Nanobody variants against a methylated-DNA--protein-cysteine methyltransferase

The nanobody covers a surface made of two helical stretches, adjoining loop residues, and a strand and loop near the target's N-terminus. The target is methylated-DNA--protein-cysteine methyltransferase, a DNA repair protein, from Alphaproteobacteria.

Target sequence: MPQLSLHSPLGPITLSEEEGKIISLDWGWGRDQTETPLLCQAREWLDNWFDDPLAVGAFPFQLDPYGTAYQKKIWAALQEIPVGETTTYGELAKKIGGSPQSVGQAVGRNPIPILIPCHRVVGASSLGGYSGDGGVDDKAWLLRLEGAKFPYHT

Starting nanobody: EVQLVESGGRLVRTGGSLRLSCAASGFTFSGYAMGWFRQAPGKEREVVAAITLSGAATWHADSVKGRFTISRDNAKNTVYLQMNSLKPEDTAVYYCAAGRLKRLTTGGGDYWGQGTQVTVSS

Predicted complex (target, then binder):
């Protein structure tokens, strides 16, 4: 299973592909490095995205995260949230037909952070959690990079 | 012609504050991330801080977090470094650089200024 690591302002990250699709983005430098055309192009897209998320278009490659049907429904809904915008766990739960608790658990198990923008889901009066290595600080950083307004109660 | 001109470096006492400026010309300033670097005598140049194209997000080296703040004014084509709680260890030539954010935070840059000397006395 090919993987490729890159440096980012949030530290190293590693992309993995399977069958021509991105399946995960993990924090840290991976043990293996394979420069497939997909992984190299995804790395270049992320480099451009970190420079200016508003200047790049939608991620042009396919994502195929492993998960339950419920998780995938939630992760698909996350991908509809534009750069610089946020939603709440409650609003997402209303849209999906679940509870804020079950939505929060699925959001937290996102295997492809950044590209599936779980950082754009916040609580009504706080940032909520984030699964990245820097936790809530990384979430705040990503939202600021995107120019998003969010509750500042952490 | 691309120019980055640093100013504001001077002698200050320990605990003091100083603001550096870097005036940019000859390129589309808002199209580049900006960084501050420093080089102390006998040491390698190191990245101190970086800022995104819009100024929306910043990065600071651990050695200066909480003391230094990078900012930019795209209308004036200027990047700043506010330095507080200065220590003798902050004595260095400070350089402004422009480039991609990834490159700045790993120690590189596309365009460089001439540097401004900051000296912190005990």
């Amino acid at each position: 299973m090919p993987q490729l690591s890159l440096h980012s302002p949030l530290g190293p990250i590693t992309l993995s592909e399977e069958e021509g699709k991105i399946i995960s983005l993990d924090w840290g430098w991976g043990r293996d490095q394979t420069e497939t055309p997909l992984l190299c192009q995804a790395r270049e897209w992320l480099d451009n995205w970190f420079d200016d998320p508003l200047a790049v278009g939608a991620f042009p490659f396919q994502l195929d995260p492993y998960g339950t049907a419920y998780q995938k429904k939630i992760w698909a809904a996350l991908q509809e949230i534009p750069v610089g915008e946020t939603t709440t766990y409650g609003e997402l739960a209303k849209k999906i037909g679940g509870s804020p608790q079950s939505v929060g658990q699925a959001v937290g198990r996102n295997p492809i952070p950044i590209l599936i923008p779980c950082h754009r889901v916040v609580g009504a009066s706080s940032l909520g959690g984030y699964s990245g290595d820097g936790g809530v600080d990384d979430k705040a950083w990503l939202l600021r990079l995107e120019g998003a307004k969010f509750p500042y109660h952490t | 012609e691309v120019q980055l001109v640093e100013s504001g470096g001077r002698l200050v006492r320990t605990g003091g504050s100083l603001r550096l400026s870097c005036a940019a010309s000859g390129f589309t300033f808002s199209g580049y991330a900006m960084g501050w670097f420093r080089q102390a005598p006998g040491k390698e140049r190191e990245v101190v801080a970086a800022i995104t194209l819009s100024g929306a997000a910043t990065w600071h080296a651990d050695s200066v977090k909480g003391r230094f703040t990078i900012s930019r004014d795209n209308a004036k084509n200027t990047v700043y470094l506010q330095m507080n709680s200065l220590k003798p260890e902050d004595t260095a030539v400070y350089y402004c650089a422009a480039g991609r954010l990834k490159r700045l935070t790993t120690g590189g840059g596309d365009y460089w200024g001439q540097g401004t000397q900051v000296t912190v006395s005990s």

All structures and outcomes here are computed, and none has been checked by experiment. Numbering is sequential along each chain and follows no antibody scheme. Each round compares one mutation with the working design, the best variant so far.

1. Is Leu53Pro, in CDR2, a gain or a loss for binding? A predicted loss. Leu53 rests against the target's Asp51, whereas the proline variant cannot be placed reliably on the target. Proline shortens the side chain and restricts the backbone, and either could be responsible. Leucine stays.

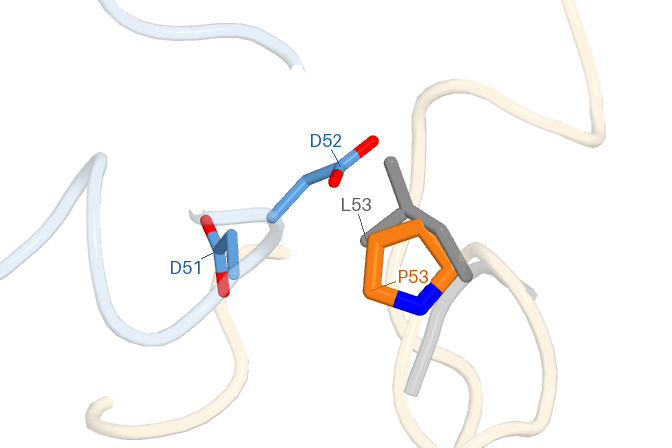
Leu53Pro is shown near target Asp51 and Asp52, with the old side chain gray, the new one orange and target residues blue. Throughout, dashed lines are the polar contacts of just the one model drawn; the text counts only contacts that most of the models share.

2. In what direction, if any, does Lys102Arg in CDR3 move binding? Predicted binding stays put. Both side chains lie against the target's Asp47 and form a salt bridge with it, so either positive group seems to serve. The working design keeps lysine.

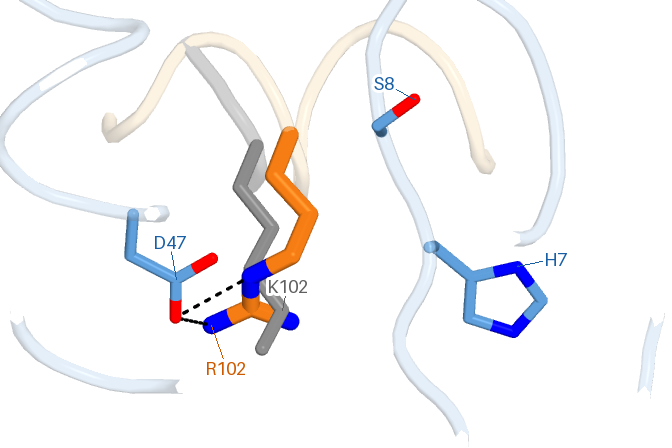
Lys102Arg is shown with target His7, Ser8 and Asp47.

3. Does Thr52Asp in CDR2 help or hurt? It is predicted to hurt. Thr52 sits against the target's Leu145, and with aspartate the binding arrangement becomes uncertain. A carboxylate probably loses water beside that nonpolar side chain and gets little in return. Threonine remains.

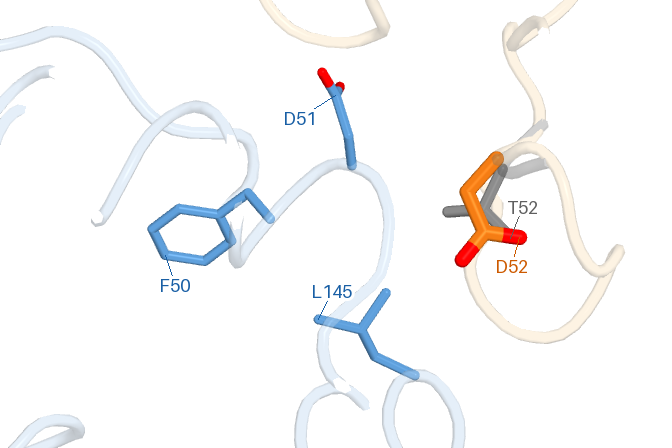
Thr52Asp is overlaid on the earlier design's pose, beside target Phe50, Asp51 and Leu145.

4. What is the expected effect of Ala56Asp in CDR2? It is expected to diminish binding. Ala56 also contacts the target's Leu145, and the variant yields no dependable model of the complex. Negative charge again appears unwelcome near this leucine, and alanine is retained.

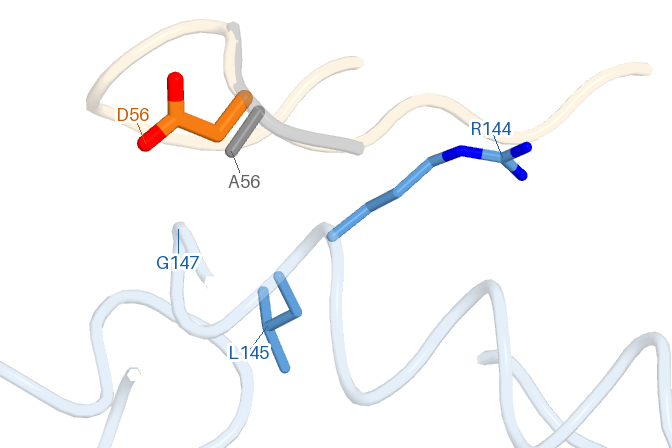
Ala56Asp is shown with target Arg144, Leu145 and Gly147.

5. Would Ala56Tyr be a gain or a loss? A loss, by prediction. Alanine fits against the target's Leu145, but with tyrosine the nanobody has no convincing placement. Tyrosine is uncharged, so its bulk is the likelier problem. The mutation is dropped.

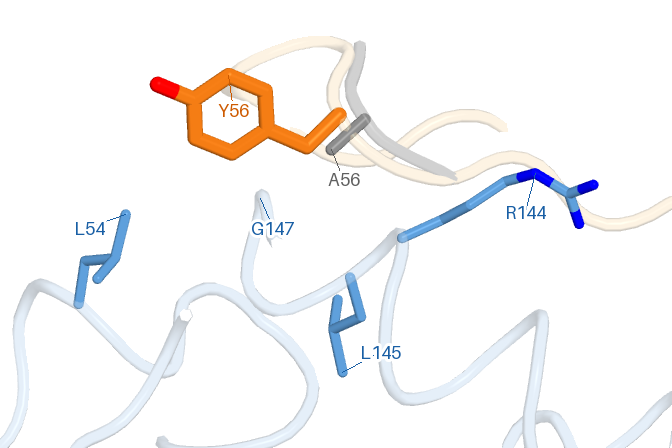
Ala56Tyr is shown with target Leu54, Arg144, Leu145 and Gly147.

6. Which way, if any, does Leu101Ile in CDR3 move binding? Upward, as modelled. Leucine contacts the target's Pro9 and makes a backbone hydrogen bond to Asp51. Isoleucine keeps both and adds packing against target Phe50 and Asp51, while the nanobody's Arg100 settles against target Asp47. Branching nearer the backbone may fill this spot more closely. Ile101 joins the working design.

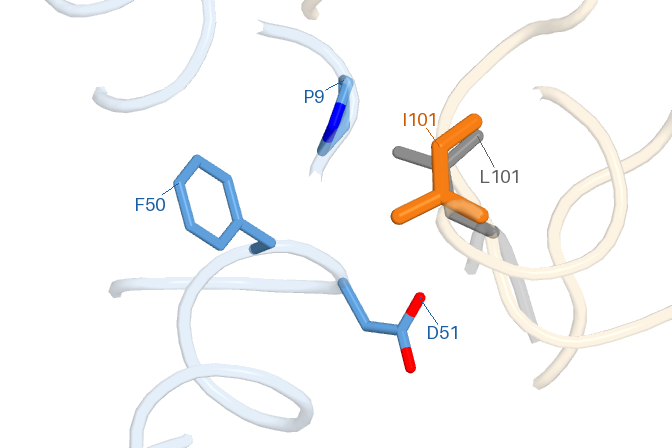
Leu101Ile is shown with target Pro9, Phe50 and Asp51.

7. Does Thr105Ile in CDR3 help or hurt? It helps predicted binding greatly. Threonine only grazes the target's Ser8 and Pro9, whereas isoleucine nestles against both. The nanobody's Trp59 also gains contact with Pro9, although its Lys102 comes near the like-charged target Arg43. A larger, wholly nonpolar side chain probably covers this loop better. Ile105 is carried forward.

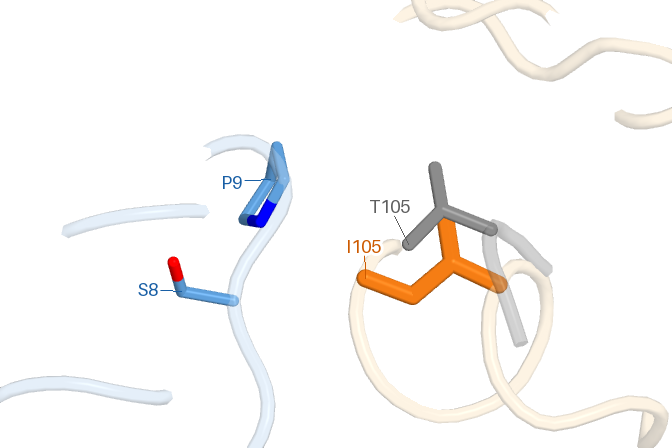
Thr105Ile is shown with target Ser8 and Pro9.

8. What effect is expected from Ile105Tyr? It is expected to diminish binding sharply. Isoleucine's fit against target Ser8 and Pro9 gives way to a complex that cannot be modelled with confidence. The long, rigid side chain may lack room here. Isoleucine stays.

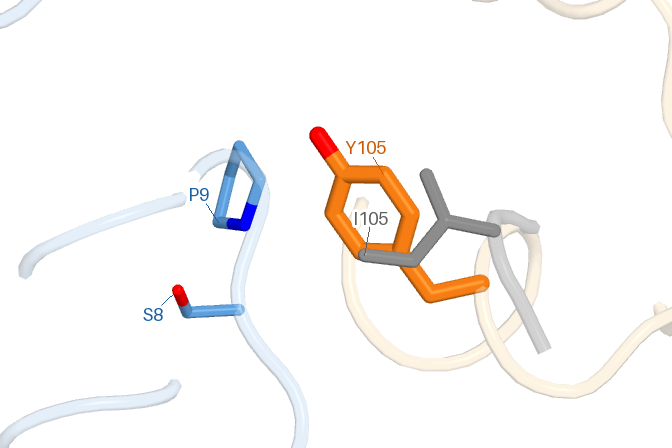
Ile105Tyr is shown with target Ser8 and Pro9.

9. Is Leu53Lys a gain or a loss? A computed loss. In the working design, Leu53 now lies against the target's Asp52. Lysine keeps that contact and adds a salt bridge to target Asp51, so the contacts do not explain the decline. Leucine is kept.

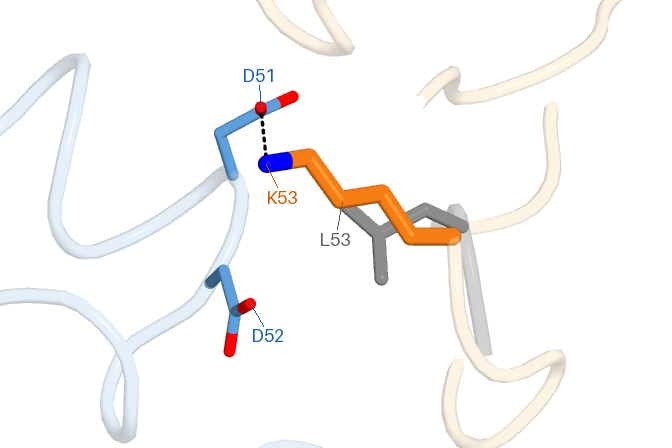
Leu53Lys is shown with target Asp51 and Asp52.

10. In what direction, if any, does Ile105His move binding? Steeply downward, in the prediction. Isoleucine covers target Ser8 and Pro9, while histidine leaves the nanobody's position unresolved. Together with tyrosine, this suggests that a ring bearing polar atoms substitutes poorly for a branched hydrocarbon. Ile105 remains.

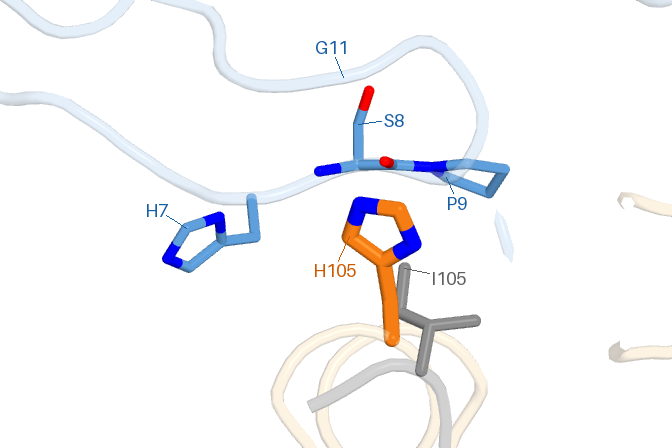
Ile105His is shown with target His7, Ser8, Pro9 and Gly11.

11. Does Ala56Glu help or hurt? It hurts modelled binding. Ala56 by now only brushes the target's Arg144 and Leu145. Glutamate skims Arg144 alone and forms no salt bridge, so it plausibly brings a charge that nothing compensates. It is not adopted.

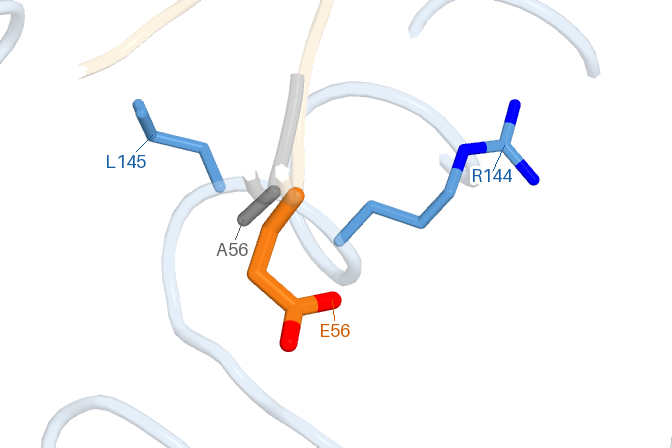
Ala56Glu is shown with target Arg144 and Leu145.

12. What should be expected of Ala56Gly? Essentially no change in predicted binding. Glycine has the same glancing contact with target Arg144 and Leu145, which suggests that alanine's methyl group contributes little in this design. Alanine is retained.

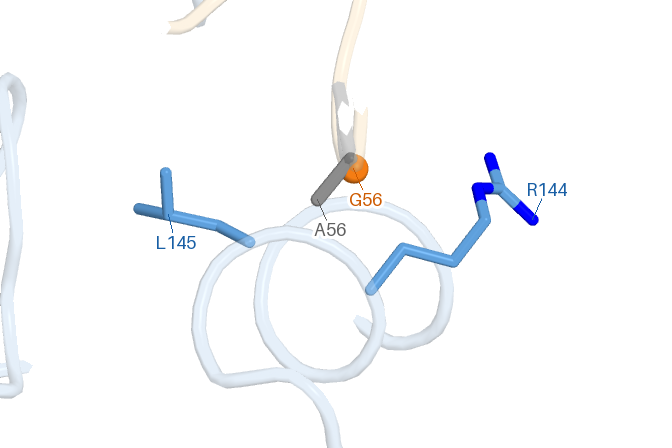
Ala56Gly is shown with target Arg144 and Leu145.

13. Does Ala56Asn bring a gain or a loss? A predicted gain. Asparagine lies against the target's Leu145, which alanine scarcely reaches, though the nanobody's Leu53 loses its contact with target Asp52. A neutral, medium-sized side chain seems to close the gap without tyrosine's bulk or an acid's charge. Asn56 enters the working design.

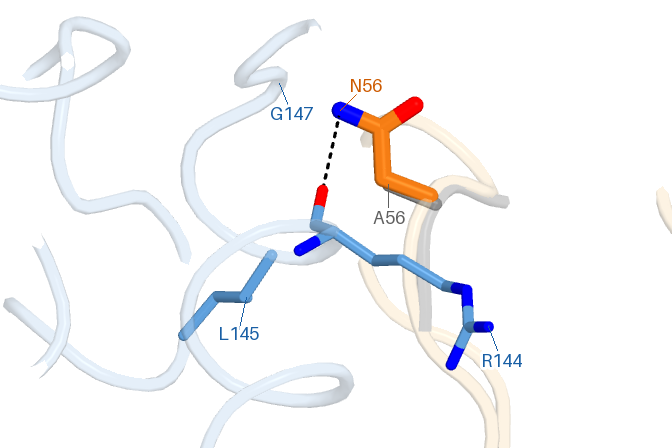
Ala56Asn is shown with target Arg144, Leu145 and Gly147.

14. Where, if anywhere, does Arg100Tyr in CDR3 take binding? Far downward, as computed. Arg100 forms salt bridges with the target's Glu44 and Asp51, hydrogen bonds to Asn48 and leans on Asp47. The tyrosine variant has no trustworthy placement, probably because a neutral ring cannot replace that network along an acidic helix. Arginine stays.

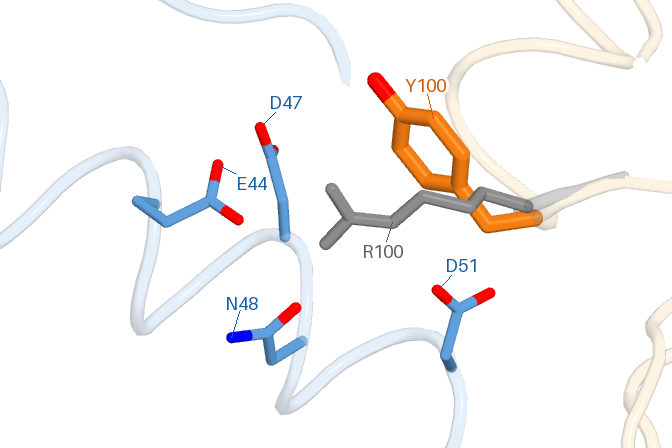
Arg100Tyr is overlaid on the earlier design's pose, beside target Glu44, Asp47, Asn48 and Asp51.

15. Does Thr58Arg in CDR2 help or hurt? Neither, by prediction. Both residues make a backbone hydrogen bond to the target's Trp141, which likely explains why such different side chains fare alike. Threonine is kept.

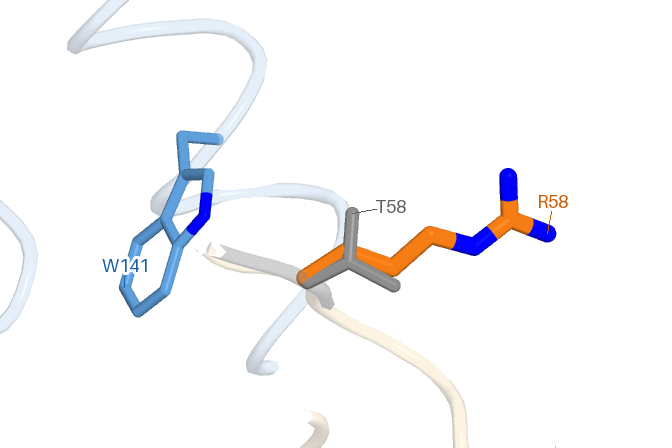
Thr58Arg is shown with target Trp141.

16. What is the expected effect of Asn56Asp? Binding is expected to fall greatly. Packing against the target's Leu145 disappears, and aspartate only skims Arg144 and Gly147. The nanobody's Leu53 shifts from target Asp51 to Asp52, and its Arg100 gains packing against Asp51 but loses the Glu44 salt bridge. Since asparagine and aspartate are nearly the same shape, charge is the probable cause, consistent with the earlier acidic mutations here. Asn56 remains.

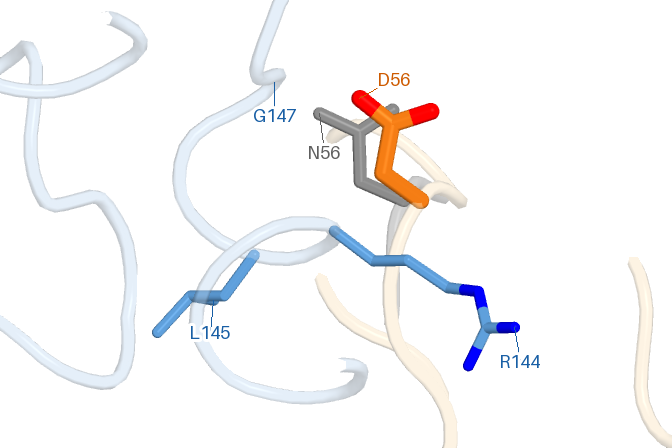
Asn56Asp is shown with target Arg144, Leu145 and Gly147.

17. Is Ile101Val a gain or a loss? A wash, as modelled. Valine gives up the target's Phe50 but keeps the packing against Pro9 and Asp51 and the backbone hydrogen bond. The beta branch, which both residues have and leucine lacks, may matter more than reaching Phe50. Isoleucine stays.

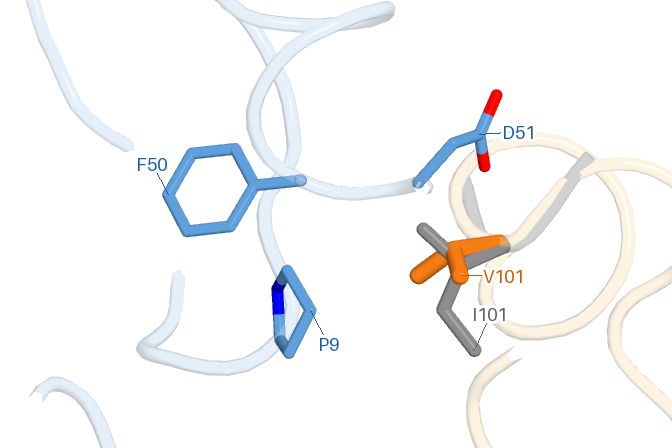
Ile101Val is shown with target Pro9, Phe50 and Asp51.

18. Which way, if any, does Lys102Glu move binding? Downward, in the prediction. Glutamate still touches the target's Asp47 and removes the like-charge pairing with Arg43, but it forfeits the salt bridge and puts negative charge near Asp47 and Asp51. Those acids appear to count for more than the arginine. Lysine is retained.

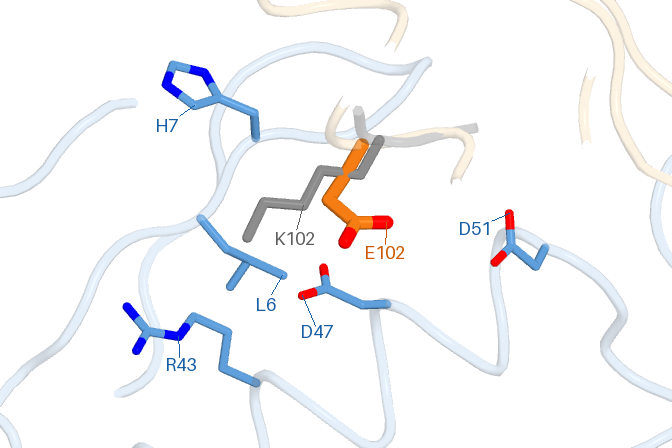
Lys102Glu is shown with target Leu6, His7, Arg43, Asp47 and Asp51.

The best design of the series carries Ala56Asn, Leu101Ile and Thr105Ile. Its predicted binding ranks far above that of the start, and its interface is modelled with confidence.

Final nanobody: EVQLVESGGRLVRTGGSLRLSCAASGFTFSGYAMGWFRQAPGKEREVVAAITLSGNATWHADSVKGRFTISRDNAKNTVYLQMNSLKPEDTAVYYCAAGRIKRLITGGGDYWGQGTQVTVSS

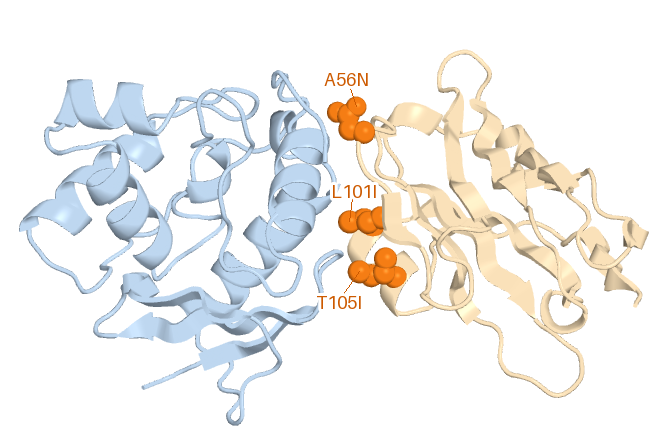
The whole final complex is shown with the target pale blue, the nanobody pale orange and the side chains that differ from the start as orange spheres.

Against this target, the predictions favor a CDR3 that offers positive charge to the acidic helix: arginine at 100, and lysine or arginine at 102. Around the target's Pro9 they favor nonpolar, beta-branched side chains, with isoleucine or valine at 101 and isoleucine at 105. In CDR2, they favor modest, neutral residues against the target's Leu145, namely threonine at 52 and asparagine at 56, along with leucine at 53. Position 58 bonds through its backbone and accepts threonine or arginine. They disfavor acids at nanobody positions 52, 56 and 102, tyrosine at 56, 100 and 105, histidine at 105, and proline or lysine at 53.